Side-chain preferences of a minibinder against the molybdopterin synthase sulfur carrier subunit

The surface that this 94-residue minibinder covers on its target, the molybdopterin synthase sulfur carrier subunit from Pseudomonadota, runs from a helix near the N-terminus, across strands and their adjoining loops, to the C-terminal tail. All structures and outcomes described here are computed predictions, and none is measured.

Target sequence: MMAVNVYLWASLRKFTNDKDILKIEATTIGELVSVLRRDFPGLKPFLDSGISFAINGELSNPNSNETIPDEAEIYIMQKLKGG

Starting design: PLLKPMGPGMERSVFSFDKDGVHVVVEILLFRDGGEPAARVEVELLAEDEPEPLFVNVYIEQDGVQMIEPPNVPEKYRAALAEAIERAIRRLAQ

Structure prediction before any mutation:
């Protein structure tokens, strides 16, 4: 199991001790989210309200059981809501 | 088109400035959405008399700004937000 490099945009970094990059051991998207929810409880409301992933430069909406590519670069962003 | 062609991977840049008593930090992420360039811009606005910053998120595609959330901000932030978006678009076109 390889660690994944997870990037967070600025508004979320206060919940991760101002770290730009988290190294998280996870095999699937669901496992990644579970680790974030467990280890960074301040992120829970943002994770629950919805997030978008940019995986290796491509915006996607992966299923939780989807396997993360080896050495993937993942940006996690809050979903935009109209109105 | 508003967005320059991308290289492989994602491109991230960050800059800051002050305007009208507001400290502004802008983070730009350029990525692909359905194979086409798109950008997310997050604008942090911190007025000297406020304890917390206001965050504004902007989604941009080749044909223009698609979303601004929240769509309206207090008057004290409006000039700084407008300049932040203008500067972000200028950088995305380079």
């Amino acid at each position: 199991m390889m660690a994944v490099n997870v990037y967070l945009w600025a508004s979320l970094r206060k919940f991760t001790n101002d770290k730009d990059i988290l190294k998280i051991e996870a095999t699937t998207i669901g496992e990644l989210v579970s680790v974030l929810r467990r280890d960074f409880p301040g992120l829970k409301p943002f994770l629950d309200s919805g997030i978008s992933f940019a995986i290796n430069g491509e915006l996607s909406n992966p299923n939780s059981n989807e396997t993360i590519p080896d050495e993937a670069e993942i940006y996690i962003m809050q979903k935009l809501k109209g109105g | 088109p508003l967005l320059k062609p991308m290289g492989p991977g994602m491109e991230r840049s960050v800059f800051s400035f002050d305007k009208d008593g507001v400290h502004v930090v802008v983070e730009i992420l350029l990525f692909r959405d359905g194979g086409e360039p798109a950008a997310r811009v997050e604008v942090e606005l911190l007025a000297e008399d406020e304890p917390e910053p206001l965050f504004v998120n902007v989604y941009i595609e080749q044909d223009g700004v698609q979303m601004i959330e929240p769509p309206n901000v207090p008057e004290k932030y409006r000039a700084a937000l407008a300049e932040a978006i203008e500067r972000a678009i200028r950088r995305l076109a380079q």

Residues of the target are always marked as such, and all others belong to the binder. Each mutant is built on the best design so far, and its substitutions are carried forward only if predicted binding improves.

1. The predicted affinity of the M10Y/E42M mutant, set against the starting design, comes out behind. Loop residue M10 originally rests on target A54, G57, E73 and Y75, while E42 hydrogen-bonds to target W9, A10 and S11. The mutant cannot be placed reliably, but methionine lacks the carboxylate that makes those bonds, a plausible cost.

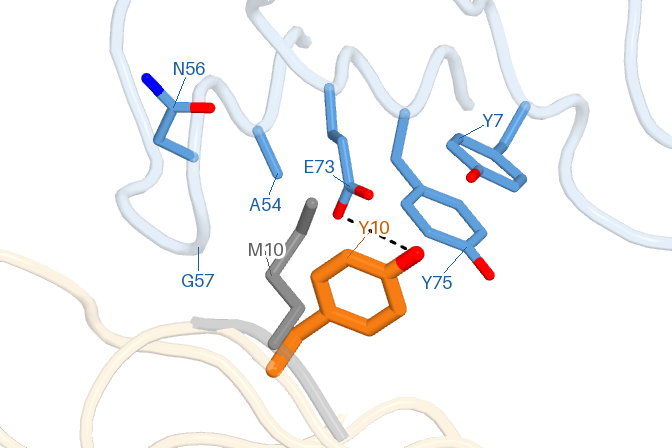
M10Y beside target A54, G57, E73 and Y75, with the old side chain gray, the new one orange and target residues blue. Dashes in these pictures mark polar contacts in a single prediction; the text follows the consensus of the predictions, so the two can differ.

2. L29F/F31R is likely to be highly detrimental to binding relative to the starting design. On strand 2, L29 lies against target Y75 and M77, and F31 against target L59. No dependable pose emerges, though added bulk and charge may fit this largely nonpolar patch poorly.

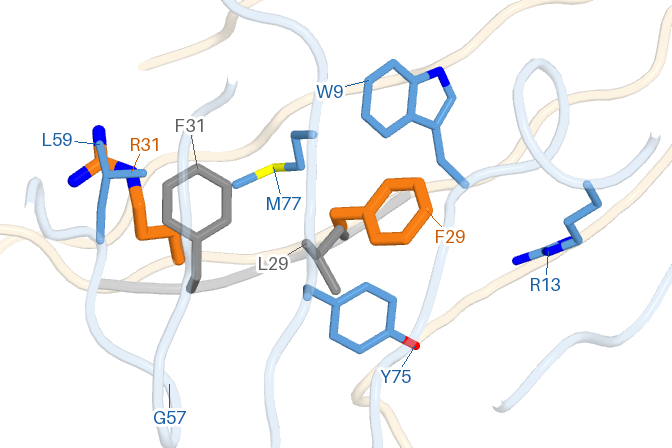
L29F/F31R laid onto the earlier design's pose, near target L59, Y75 and M77.

3. By the model's reckoning, the F31Y/R32Y mutant is a stronger binder than the starting design. Y31 preserves the contact with target L59. Y32 keeps the backbone hydrogen bonds to target G57 and L59 but gives up packing against target E58. These contacts do not explain the gain. Both substitutions are carried forward.

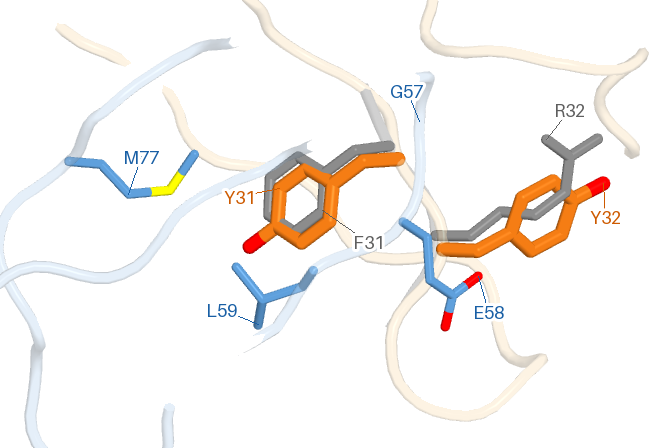
F31Y/R32Y with target G57, E58, L59 and M77.

4. Predicted binding after E44H/F55L is much weaker than that of the best design so far. E44 on strand 3 only grazes target A10, whereas F55 on strand 4 covers target A10 and S11 in the helix. Losing the ring may matter more, but the mutant's placement is uncertain and neither substitution is tested alone.

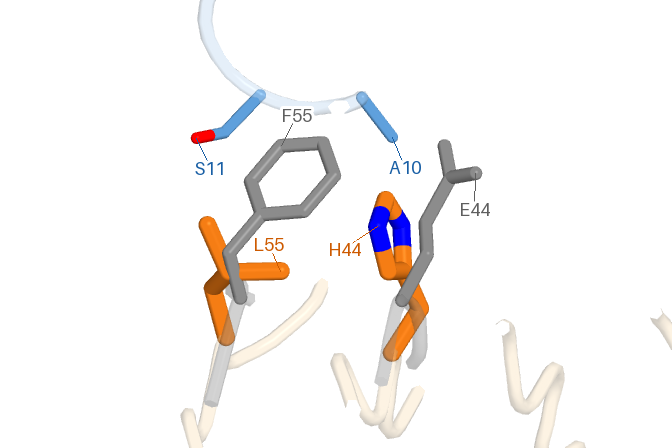
E44H/F55L beside target A10 and S11.

5. In terms of predicted binding, R12E/D33M is a large step backward from the best design so far. R12 on strand 1 packs against and hydrogen-bonds to target Y75, and D33 touches target L59. Glutamate would remove a like-charge pairing with target R13, yet the mutant has no reliable pose. The arginine's contacts may outweigh that repulsion, or D33M may be responsible.

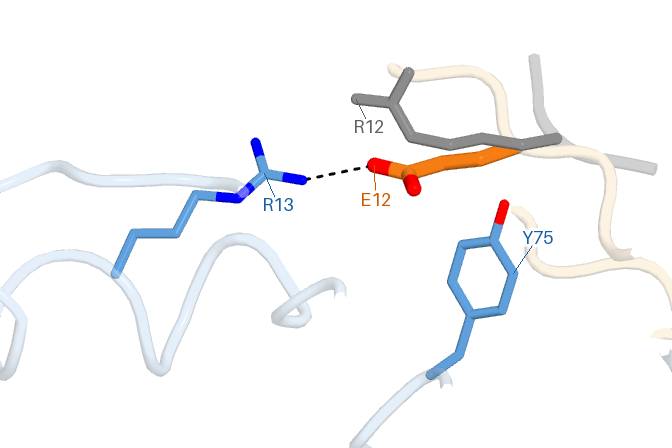
R12E with target R13 and Y75.

6. The computed affinity of the D33I/R40F mutant comes out behind that of the best design so far. I33 still meets target L59. On strand 3, F40 retains the arginine's contacts with target W9 and M77, but loses target L80 and the hydrogen bond to the backbone of target Q78. A looser hold on the tail may explain the decline.

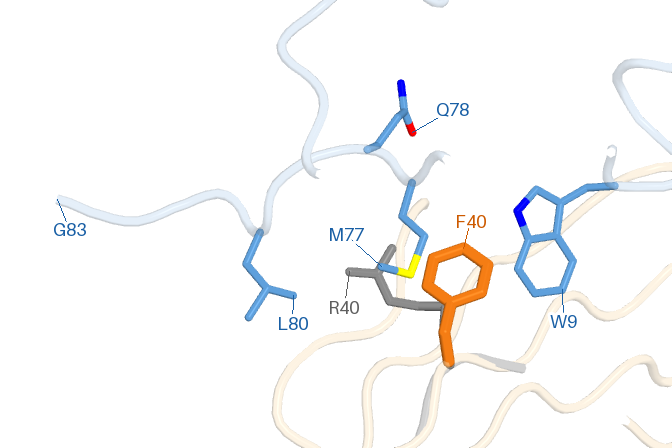
R40F among target W9, M77, Q78 and L80.

7. Y32H/F55D is likely to be very harmful to binding relative to the best design so far. H32 maintains the backbone pairing and touches target E58. D55 trades packing against target A10 and S11 for a salt bridge to target K14, and R12 stops packing against target Y75. The new charge pair seems a poor substitute for aromatic cover of the helix.

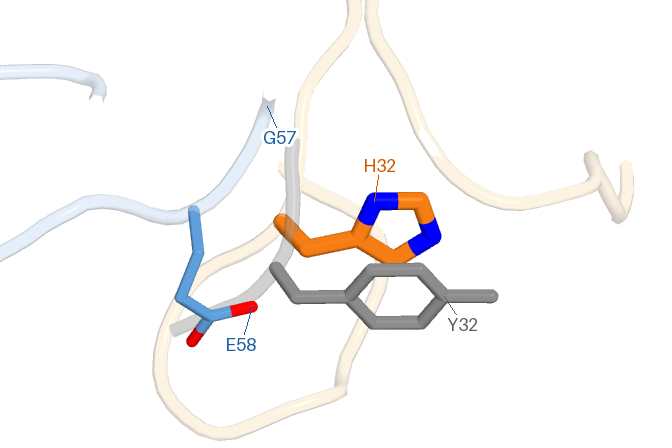
Y32H beside target G57 and E58.

8. By the model's reckoning, the R40W/M67D mutant is about as good a binder as the best design so far. W40 loses the hydrogen bond to target Q78 but spans target W9, M77, Q78 and L80, and D67 on strand 5 still touches target L80. The broad indole may compensate for the missing bond. Neither substitution is kept.

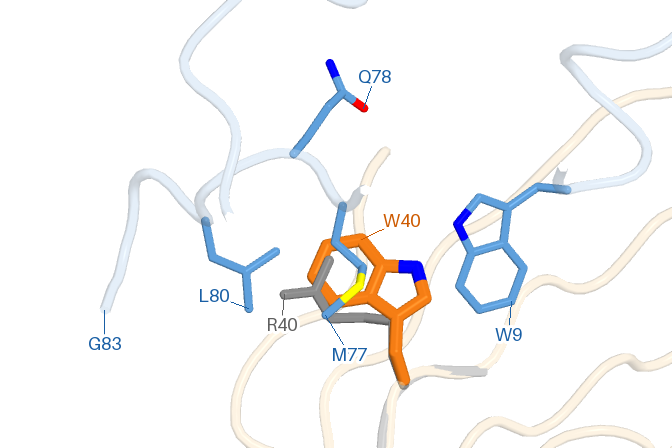
R40W among target W9, M77, Q78 and L80.

9. Modelled binding after M10P/Y59I is stronger than that of the best design so far. P10 keeps target G57 and Y75 while exchanging target A54 and E73 for target N56. I59 on strand 4 stays against target L80, which E69 now also reaches. Proline may help by stiffening its loop, though its effect is not isolated. Both substitutions are carried forward.

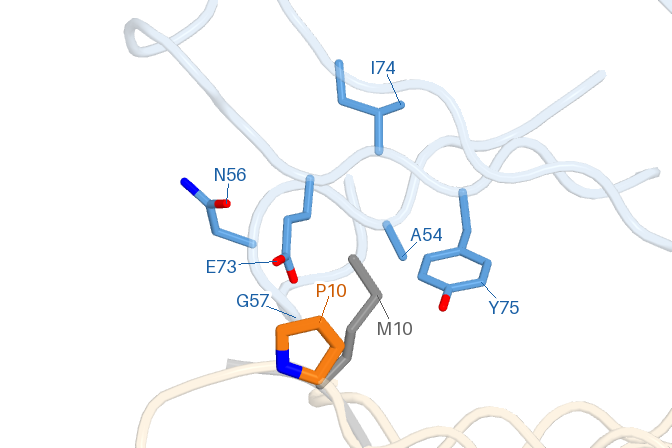
M10P with target A54, N56, G57, E73 and Y75.

10. In terms of predicted binding, E27N/M67D is neither a gain nor a loss relative to the best design so far. N27 on strand 2 remains against target W9 without the salt bridge to target R13, and D67 keeps target L80 but releases target K81. These losses may be minor, or offset by a new hydrogen bond from R12 to target Y75. The pair is not retained.

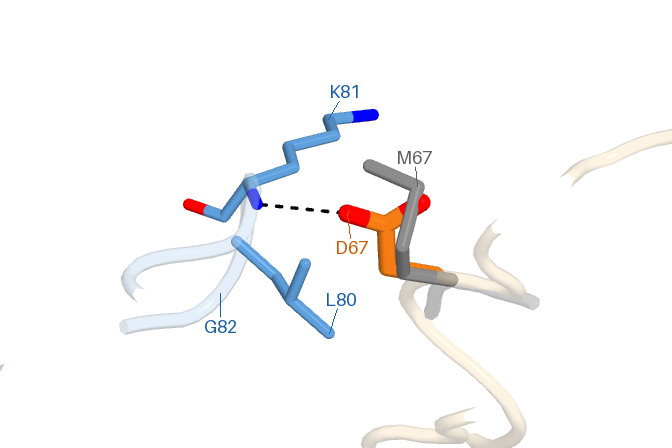
M67D beside target L80, K81 and G82.

11. The expected affinity of the P10D/N57F mutant, set against the best design so far, comes out behind. D10 makes no lasting contact where proline meets target N56, G57 and Y75, and position 57 on strand 4 shifts from target L80 to target W9. Disengagement of the loop is one plausible cause.

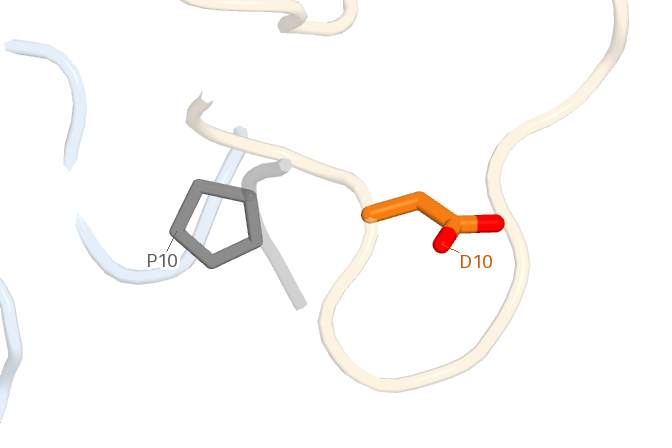
P10D, with the old binder laid onto the new pose and no target residue near enough to draw.

12. P10M/R40L is likely to be strongly detrimental to binding relative to the best design so far. M10 keeps the proline's partners and adds target E73. L40 touches target W9 and M77 but loses target Q78 and L80, while M67 parts from target K81. Both a more flexible loop and poorer reach toward the tail could contribute.

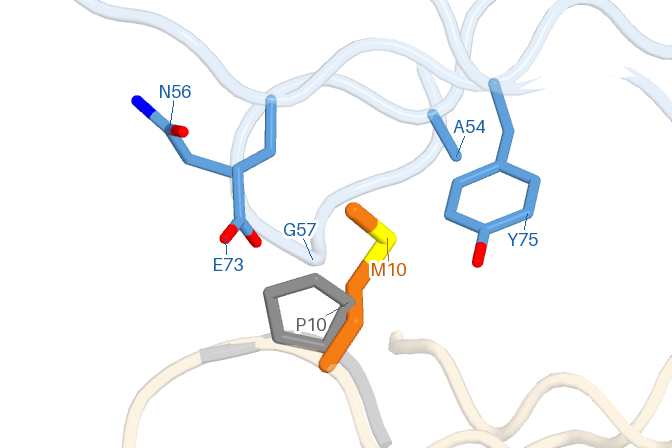
P10M with target N56, G57, E73 and Y75.

13. By the model's reckoning, the Y32R/I59Y mutant binds more strongly than the best design so far. Both positions regain their starting residues. R32 adds packing and a salt bridge with target E58 to its backbone pairing, and Y59 contacts target G83 where isoleucine meets target L80. Charge complementarity is a reasonable explanation, although Y59 may share the credit. Both are carried forward.

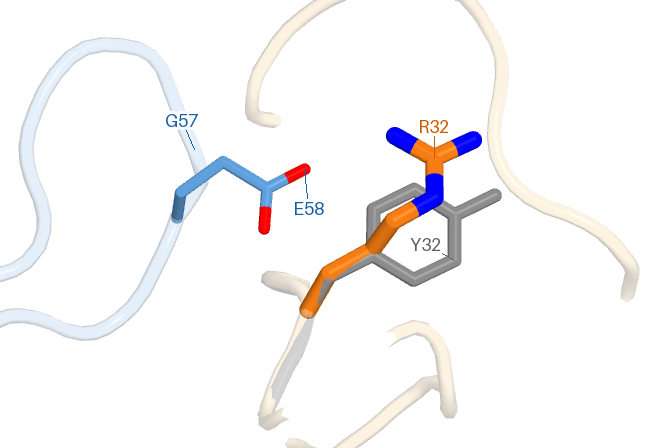
Y32R beside target G57 and E58.

14. Computed binding after R40Y/E42D is far weaker than that of the best design so far. Y40 retains target W9 and M77 but loses target Q78 and L80. Further along strand 3, the shorter D42 keeps some hydrogen bonds but no longer packs against target S11 or bonds to its backbone. The hold on tail and helix probably weakens together.

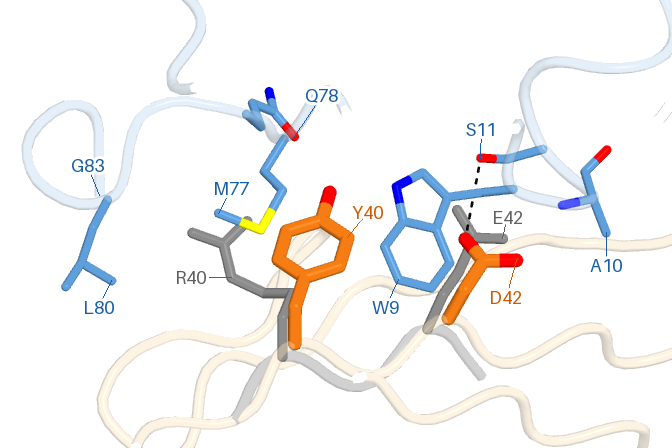
R40Y/E42D with target W9, A10, S11, M77, Q78 and L80.

15. In terms of predicted binding, R40G/F55Y is a step backward from the best design so far. Y55 covers target A10 and S11 as phenylalanine does, but G40 scarcely reaches target W9 and M77. Y59 takes up contacts with target M77, Q78 and L80, which may partly make up for the missing arginine.

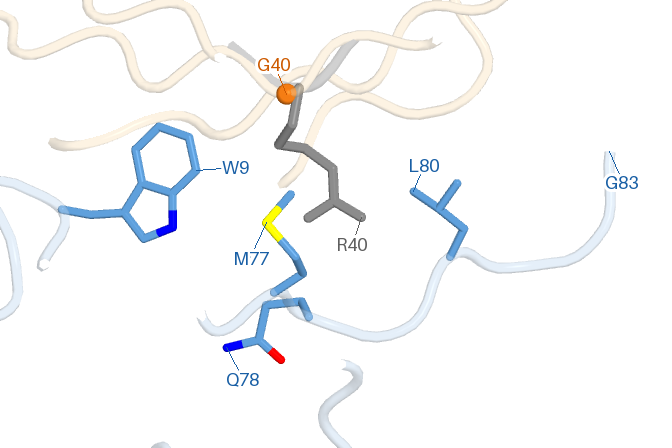
R40G among target W9, M77, Q78 and L80.

16. The predicted affinity of the R40E/E42D mutant comes out far behind that of the best design so far. E40 hydrogen-bonds to target Q78 and K79 but loses target L80. D42 retains the glutamate's hydrogen bonds without packing against target S11, while Y59 and M67 lose target G83 and K81, respectively. Polar contacts apparently do not replace the lost packing.

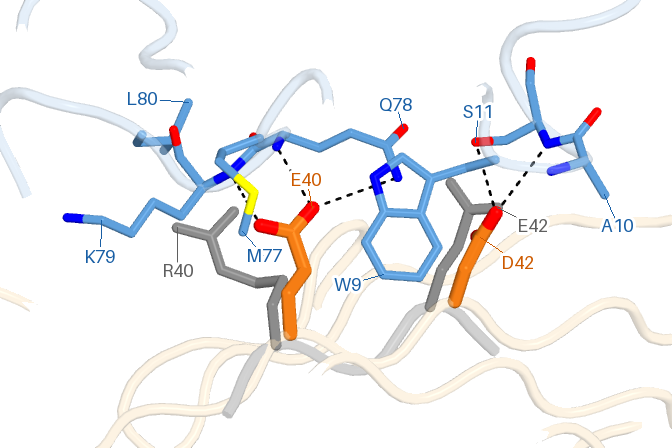
R40E/E42D with target W9, S11, Q78, K79 and L80.

17. E42K/E69G is likely to be severely detrimental to binding relative to the best design so far. E42 hydrogen-bonds to the backbone of target A10 and S11, and E69 on strand 5 leans on target L80. The mutant has no trustworthy pose, but lysine cannot accept such bonds and glycine offers no side chain for packing, so either could be at fault.

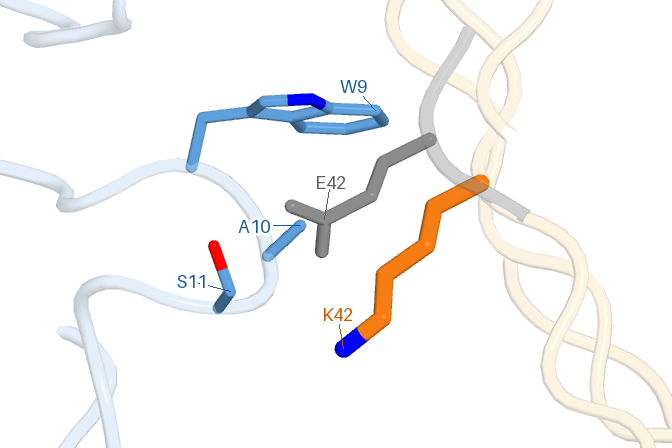
E42K beside target W9, A10 and S11.

The best design overall is mutant 13: PLLKPMGPGPERSVFSFDKDGVHVVVEILLYRDGGEPAARVEVELLAEDEPEPLFVNVYIEQDGVQMIEPPNVPEKYRAALAEAIERAIRRLAQ

It differs from the start only by M10P/F31Y, has a confidently modelled interface and is predicted to bind far better. The net gain belongs to that pair, although no mutant tests either substitution alone.

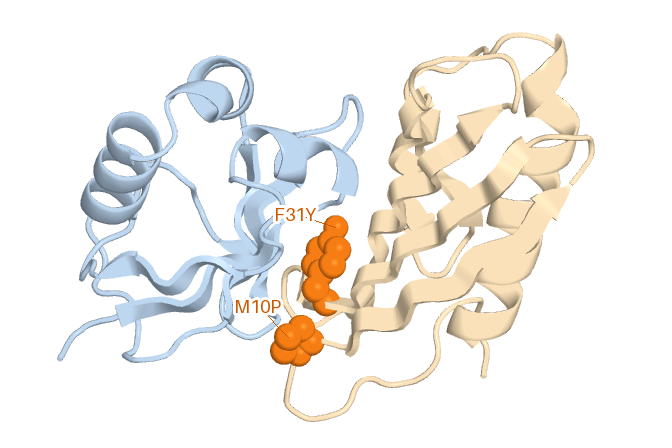
The final complex, with the target pale blue, the binder pale orange and the side chains that differ from the start as orange spheres.

The predictions favor a binder that holds the target's helix, strands and tail together. At the helix, they favor glutamate at position 42, whose carboxylate suits the exposed backbone amides of a helix's first turn, and an aromatic ring at 55 over target A10 and S11. Along the strands, they favor proline at 10, arginine at 12 and leucine at 29 around target Y75, tyrosine at 31 against target L59 and M77, and arginine at 32, which pairs with the target's backbone and complements target E58. Position 40 appears to need a side chain that spans target W9, M77 and L80, as arginine and tryptophan do. Positions 27 and 67 seem more tolerant.

Because the substitutions come in pairs, the cautions are inferences. The predictions disfavor side chains at 40 that lose target L80, a shorter, neutral or positive residue at 42, removal of the ring at 55, aspartate at 10, and added bulk at 29 combined with charge at 31.